Nanobody variants against small nuclear ribonucleoprotein G

The target is small nuclear ribonucleoprotein G.

Target sequence: MSKAHPPELKKFMDKKLSMKLNGGRHVQGILRGFDPFMNLVIDECVEMATSGQQNNIGMVVIRGSSIIMLEALQRV

Starting nanobody, numbered sequentially along the chain: EVQLVESGGGLVQPGGSLRLSCAASGFNIGGEYFIGWVRRAPGKGEELVARILPRFGYTSYADSVKGRFTISADISKNTAYLQMNSLRVEDTAVYYCARRLVDTDAPGFNEWYWGQGTLVTVSS

This is the structural model for those sequences.
Amino acid sequence: MSKAHPPELKKFMDKKLSMKLNGGRHVQGILRGFDPFMNLVIDECVEMATSGQQNNIGMVVIRGSSIIMLEALQRV
Amino acid sequence: EVQLVESGGGLVQPGGSLRLSCAASGFNIGGEYFIGWVRRAPGKGEELVARILPRFGYTSYADSVKGRFTISADISKNTAYLQMNSLRVEDTAVYYCARRLVDTDAPGFNEWYWGQGTLVTVSS
Repeated sequence: MSKAHPPELKKFMDKKLSMKLNGGRHVQGILRGFDPFMNLVIDECVEMATSGQQNNIGMVVIRGSSIIMLEALQRV
Repeated sequence: EVQLVESGGGLVQPGGSLRLSCAASGFNIGGEYFIGWVRRAPGKGEELVARILPRFGYTSYADSVKGRFTISADISKNTAYLQMNSLRVEDTAVYYCARRLVDTDAPGFNEWYWGQGTLVTVSS
């Protein structure tokens, strides 16, 4: 999964995303917005800690420069 | 030093309007923060009624106030506002301006700062 550009980000609006970030961080949440610099507004964000703990961190901004991988999660 | 100073509270009749202001200092509201209004009423917990991420133009509202309250920000004045219309007795509360750092990469991520609160009383 490659990084998305702004037009591709429109396709992900209101979709649950899984994101691998710098420093081995992994988060999932719902895309609610983005800016021209590829920073993302993510709501209902859950961080998967390396300890195995899952932390509900709510609404956050994910810096575009920190995103290694981004994937939309399918709903059944 | 981060400070949030609320103003504009008072006594108003049902159906009336008030506009709350939140003057920020010690940080730029156009940064990676949401600015929110939280209210506390006797016998109820805290309710986040509105929030704005000024850089992104993103706003959201609690169901209890949708269509009646509007949050906005003026980055050049470092000030956020809450326009409250069609006020009801159940809107009576102390209203706090709050700021949360939401950049997951920043030192101090998820830190909250609160103002002193401003009382809104809706009563006939």

All structures and binding effects described here are computed predictions rather than measurements.

1. What does Y58G in CDR2 do to the starting nanobody? Predicted affinity decreases, and the parent sequence is kept. Binder Tyr58 rests against target Arg32 and Met59, while the glycine variant cannot be placed reliably on the target. Losing the ring probably leaves those long side chains without a surface to lie against.

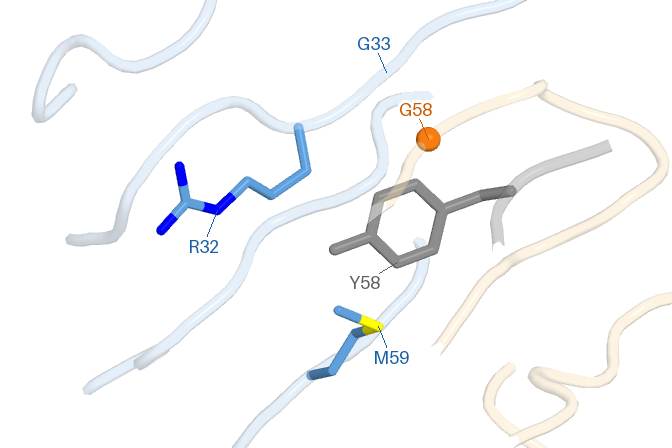
Y58G near target Arg32, Gly33 and Met59, with the old side chain in gray, the new residue in orange and target residues in blue. Only one of the repeated predictions is pictured each time, with dashes for its possible hydrogen bonds; the description keeps to bonds found in a majority of the models.

2. How does F56I/R100I/V102M/T104E fare? It is predicted to be very harmful and is dropped. In the parent sequence, Phe56 covers a patch around target Val41, Arg100 hydrogen-bonds to the target backbone, and Val102 and Thr104 pair with the backbone of target Val61. The variant has no dependable binding geometry, and no single mutation can be blamed.

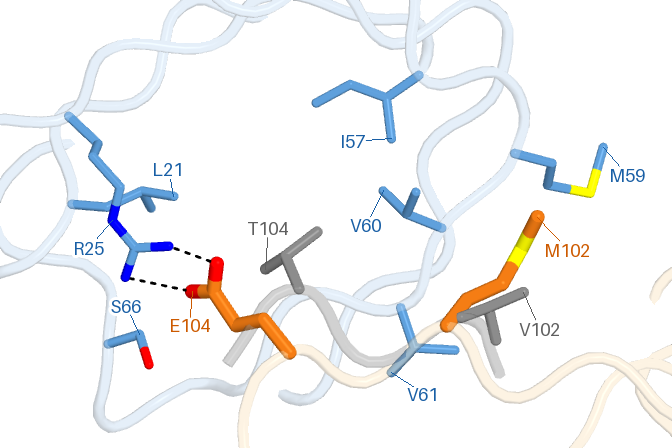
T104E and V102M with target Leu21, Arg25, Ile57, Met59, Val60, Val61 and Ser66.

3. What happens with F56N? It is predicted to impair binding severely and is discarded. The binder's CDR2 ring lies across target Phe34, Asp35, Asn39, Val41 and Val61. The new contacts are uncertain, but a small polar amide seems a poor cover for this broad, partly nonpolar patch.

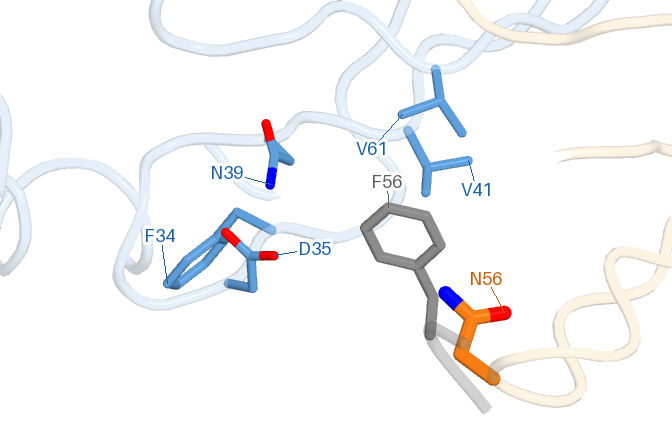
F56N with target Phe34, Asp35, Asn39, Val41 and Val61.

4. What is the effect of F109A in CDR3? The variant is expected to be a weaker binder, so Phe109 stays. Its ring leans on target Ile57 and Val60. No convincing complex emerges with alanine, whose methyl group is probably too short to reach these hydrophobic side chains.

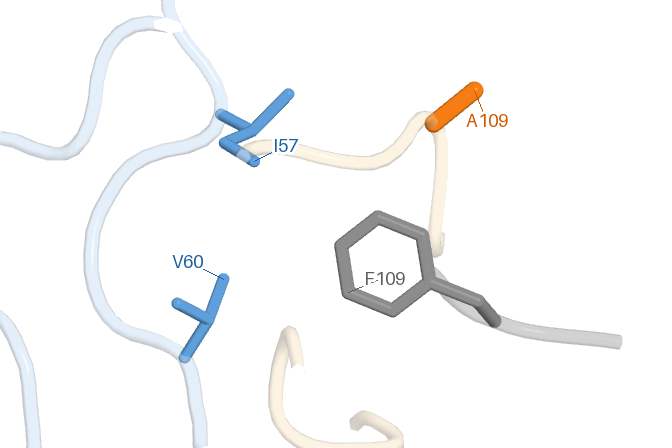
F109A, laid onto the earlier design's pose, with target Ile57 and Val60.

5. How does V102T compare with the parent sequence? It is predicted to be damaging and is set aside. Binder Val102 in CDR3 sits against target Val60 and Val61 and shares a backbone hydrogen bond with the latter. Threonine has a similar shape, so a hydroxyl in nonpolar surroundings is the likely cost, although the variant's placement is unresolved.

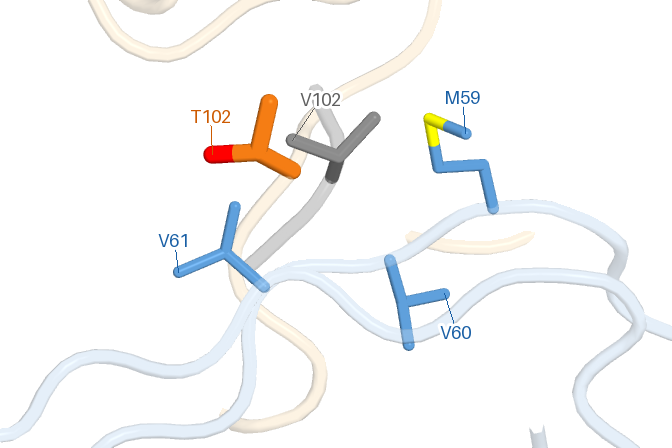
V102T with target Met59, Val60 and Val61.

6. What follows from R55I in CDR2? Predicted affinity decreases, and arginine is retained. Binder Arg55 only grazes target Asp35, and the variant yields no trustworthy arrangement, so the contacts explain little. A longer-range attraction between opposite charges may be lost.

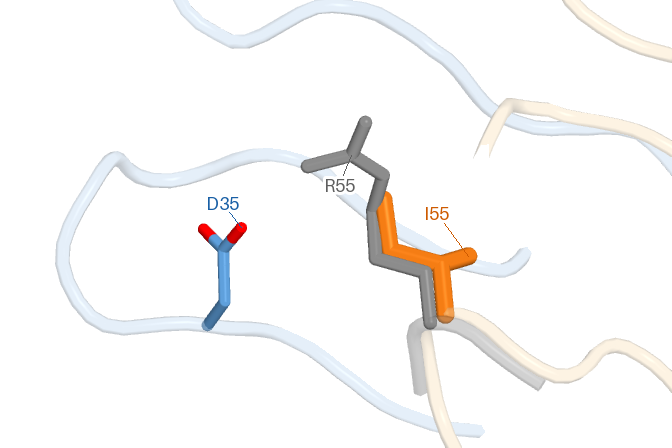
R55I beside target Asp35.

7. What about R55F at the same position? It is also predicted to be harmful, leaving the parent sequence unchanged. Where the ring would sit is unclear. Since neither a branched nor an aromatic hydrophobe substitutes for arginine, positive charge near target Asp35 may matter more than the light contact suggests.

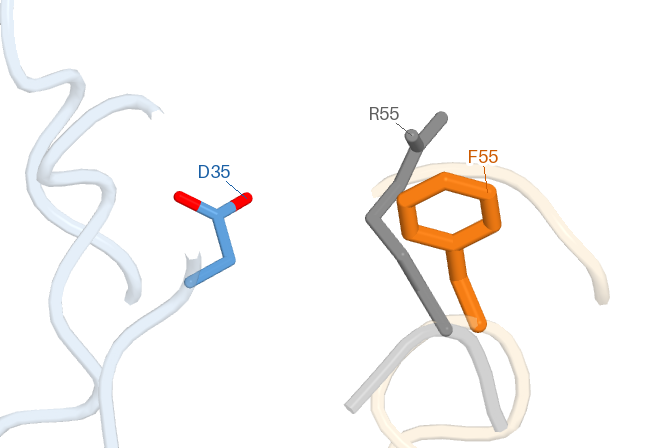
R55F beside target Asp35.

8. How does the nanobody respond to R51N? The mutation is predicted to impair binding and is not kept. Binder Arg51 in CDR2 forms a salt bridge with target Asp43 and touches target Met59. The variant's contacts cannot be assigned, but short, neutral asparagine presumably lacks the reach and charge for this role.

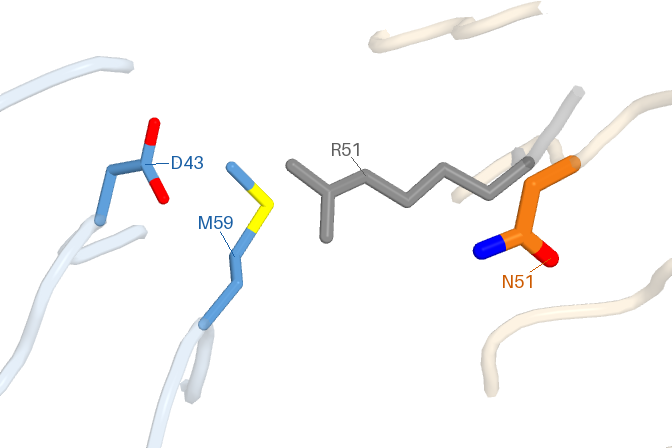
R51N with target Asp43 and Met59.

9. What does F109R do? It is predicted to be damaging, and phenylalanine again stays. No reliable complex shows what replaces the ring's contact with target Ile57 and Val60. Taken with the alanine result, this suggests that the site needs a side chain that is both large and nonpolar.

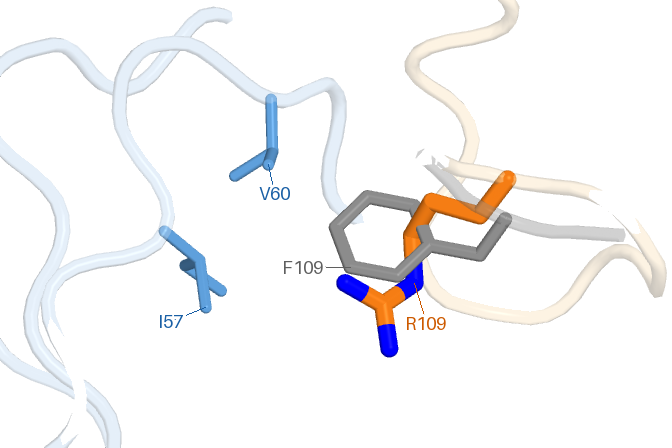
F109R with target Ile57 and Val60.

10. What is the effect of T104I in CDR3? Predicted affinity increases, and this variant becomes the parent sequence. Binder Thr104 touches target Val60 and Ile62, whereas isoleucine touches target Ile57 and Ile62 and keeps the backbone hydrogen bond to target Val61. Replacing a hydroxyl with more hydrocarbon probably suits this greasy surface. Elsewhere, binder Leu53 reaches target Met59, and binder Asp103 trades packing against target Arg63 for a salt bridge with it.

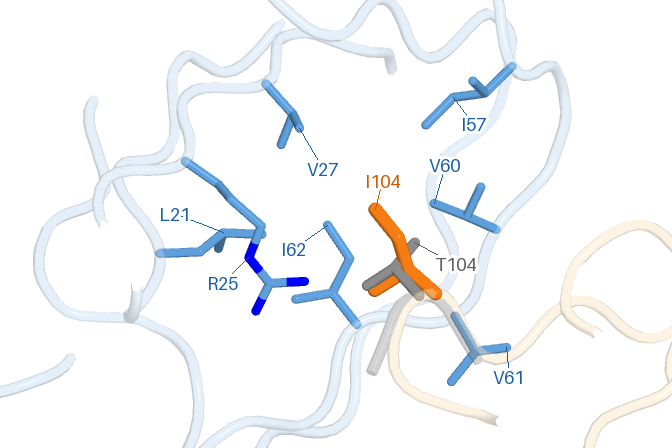
T104I with target Leu21, Arg25, Val27, Ile57, Val60, Val61 and Ile62.

11. How does R51K/R100G/V102W/F109Y fare? It is expected to be a much weaker binder and is dropped. The mutations alter the residues that pair with target Asp43, hold the backbone of target Ile57 and Met59, and cover the surface around target Val60. Tryptophan may crowd that surface and glycine cannot supply arginine's hydrogen bonds, but the complex is uncertain and the effects cannot be separated.

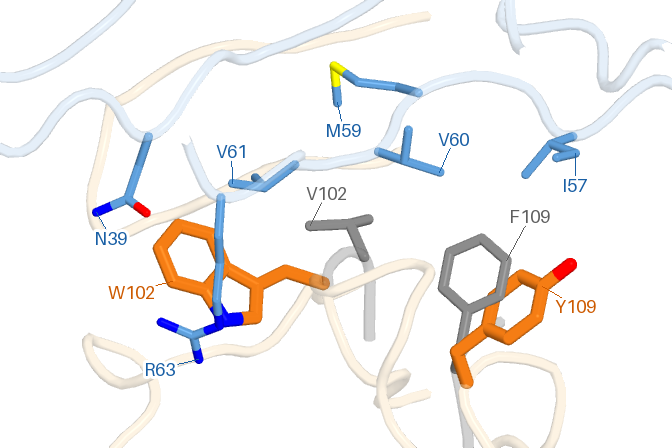
V102W and F109Y with target Asn39, Ile57, Met59, Val60, Val61 and Arg63.

12. What comes of R55T/F56H/Y58E/R100I? Predicted affinity decreases sharply, so the parent sequence stands. Binder Phe56 and Tyr58, which cover target residues including Phe34, Val41 and Met59, become more polar, and both arginines lose their charge. No credible bound arrangement results. Lost packing and lost polar contacts could each contribute.

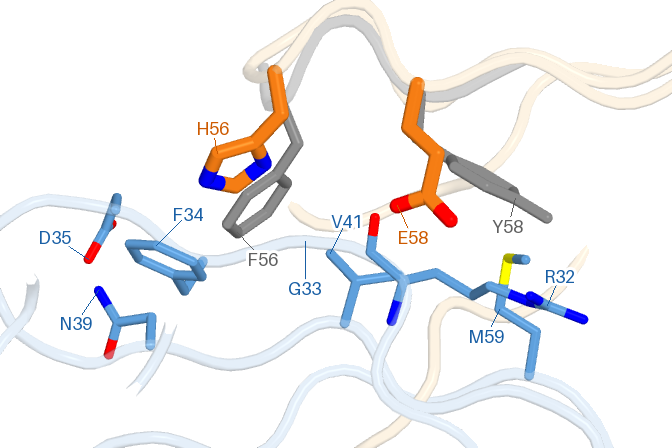
F56H and Y58E, laid onto the earlier design's pose, with target residues including Arg32, Phe34, Asp35, Val41 and Met59.

13. What does F109A do now that the binder carries Ile104? It is predicted to be very damaging and is rejected. The ring's contacts with target Ile57 and Val60 disappear, and alanine makes no lasting contact of its own. Binder Ile104 picks up target Arg25 and Val60, but this apparently cannot replace the aromatic surface.

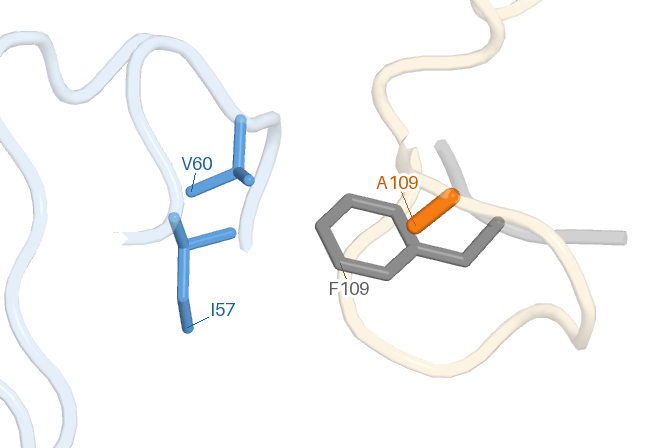
F109A with target Ile57 and Val60.

14. How does R100Y in CDR3 compare? It is predicted to impair binding greatly, and Arg100 remains. This binder arginine hydrogen-bonds to the backbone of target Ile57 and Met59. The variant cannot be positioned with confidence, but a rigid ring with a single hydroxyl probably cannot reproduce the bonds of a flexible, donor-rich side chain.

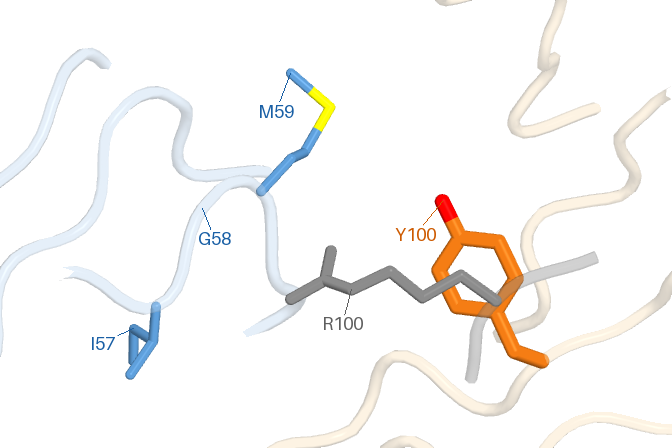
R100Y with target Ile57, Gly58 and Met59.

15. What happens with E32N in CDR1? It is predicted to be helpful and joins the parent sequence. Binder Glu32 forms a salt bridge with target Arg63 in the starting design, but by this stage it merely brushes target Val61. Asparagine settles against that valine, and binder Asp103 regains packing against target Arg63. A shorter, neutral side chain may be easier to accommodate beside a nonpolar residue.

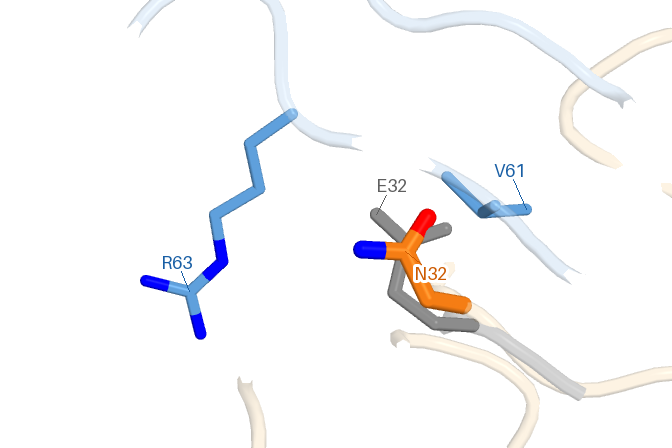
E32N with target Val61 and Arg63.

16. What is the effect of G31D/F34L/D103L/A106D? The set is predicted to improve binding and is carried forward. In CDR1, binder Leu34 reaches target Met59, where phenylalanine has no stable contact, and position 31 stays off the target. In CDR3, Leu103 gives up the salt bridge to target Arg63 but lies against that residue and target Val61, while Asp106 loses alanine's faint touch on the same arginine. Binder Asp105 switches its salt bridge from target Arg25 to Arg63, and binder Ile104 and Phe109 gain contact with target Arg25 and Ile57, respectively. Binder Asn32 lets go of target Val61, as binder Leu53 does of target Met59. The leucines' nonpolar packing may explain the gain, but no mutation is tested alone.

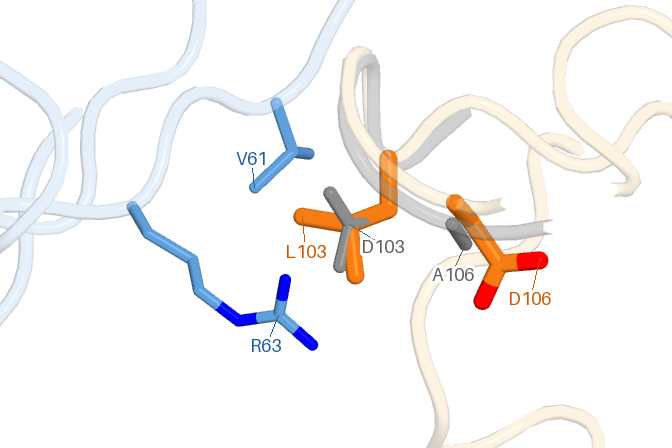
D103L and A106D with target Val61 and Arg63.

17. What does F56I do on its own? Predicted affinity decreases, so Phe56 is kept. Of the patch formed by target Phe34, Asp35, Asn39, Val41 and Val61, isoleucine reaches only Val41. Binder Val102 also loses its packing against target Val61, while binder Asn32 regains it. Together with F56N, this suggests that the ring's breadth matters as well as its hydrophobicity.

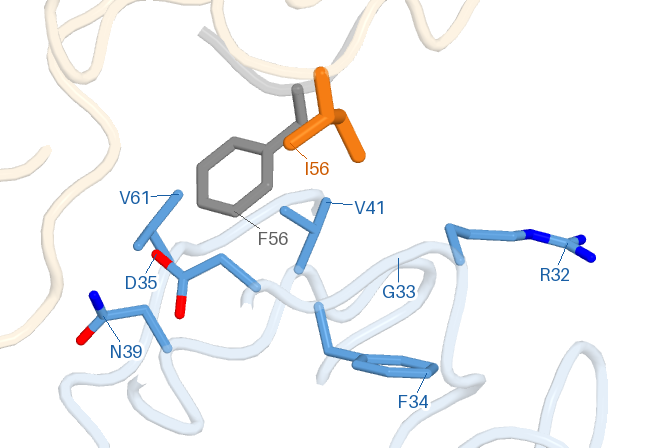
F56I with target Arg32, Gly33, Phe34, Asp35, Asn39, Val41 and Val61.

The best design overall is the variant from trial 16. It carries G31D/E32N/F34L/D103L/T104I/A106D and is expected to be a much stronger binder than the starting nanobody, with a confidently modelled interface.

Final sequence: EVQLVESGGGLVQPGGSLRLSCAASGFNIGDNYLIGWVRRAPGKGEELVARILPRFGYTSYADSVKGRFTISADISKNTAYLQMNSLRVEDTAVYYCARRLVLIDDPGFNEWYWGQGTLVTVSS

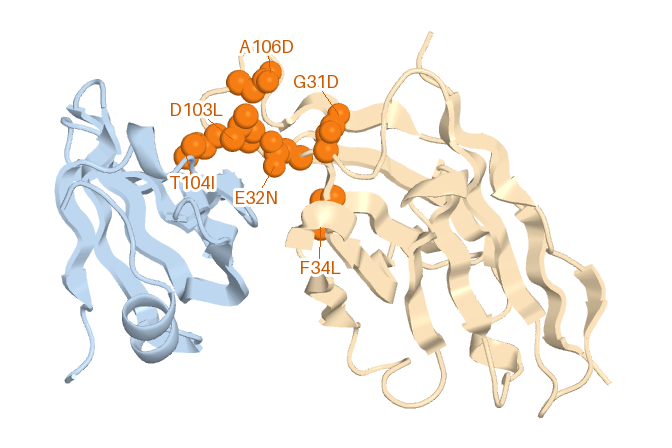
The whole final complex, with the target in pale blue, the binder in pale orange and side chains that differ from the start as orange spheres.

The predictions favor a binder whose CDR3 runs along the target's hydrophobic stretch from Ile57 to Ile62. Binder positions 102 and 104 pair with the backbone of target Val61 and do better with valine and isoleucine, respectively, than with threonine. Binder Phe109 supplies a large nonpolar cover for target Ile57 and Val60, and binder Arg100 donates hydrogen bonds to the target backbone. A neutral asparagine is preferred to glutamate at binder position 32. Leucines at 34 and 103 fit the nonpolar pattern, though they are supported only as part of a group.

In CDR2, the predictions favor aromatic rings at 56, over the patch around target Phe34 and Val41, and at 58, against target Arg32 and Met59. Complementary charges complete the final model: binder Arg51 pairs with target Asp43, binder Arg55 with target Asp35, and binder Asp105 with target Arg63, while also hydrogen-bonding to target Ser66. The changes to avoid, by these predictions, are shrinking the binder's rings at 56, 58 or 109, putting polar or charged groups on the target's hydrophobic stretch, and replacing the binder's arginines at 51, 55 or 100 with uncharged residues.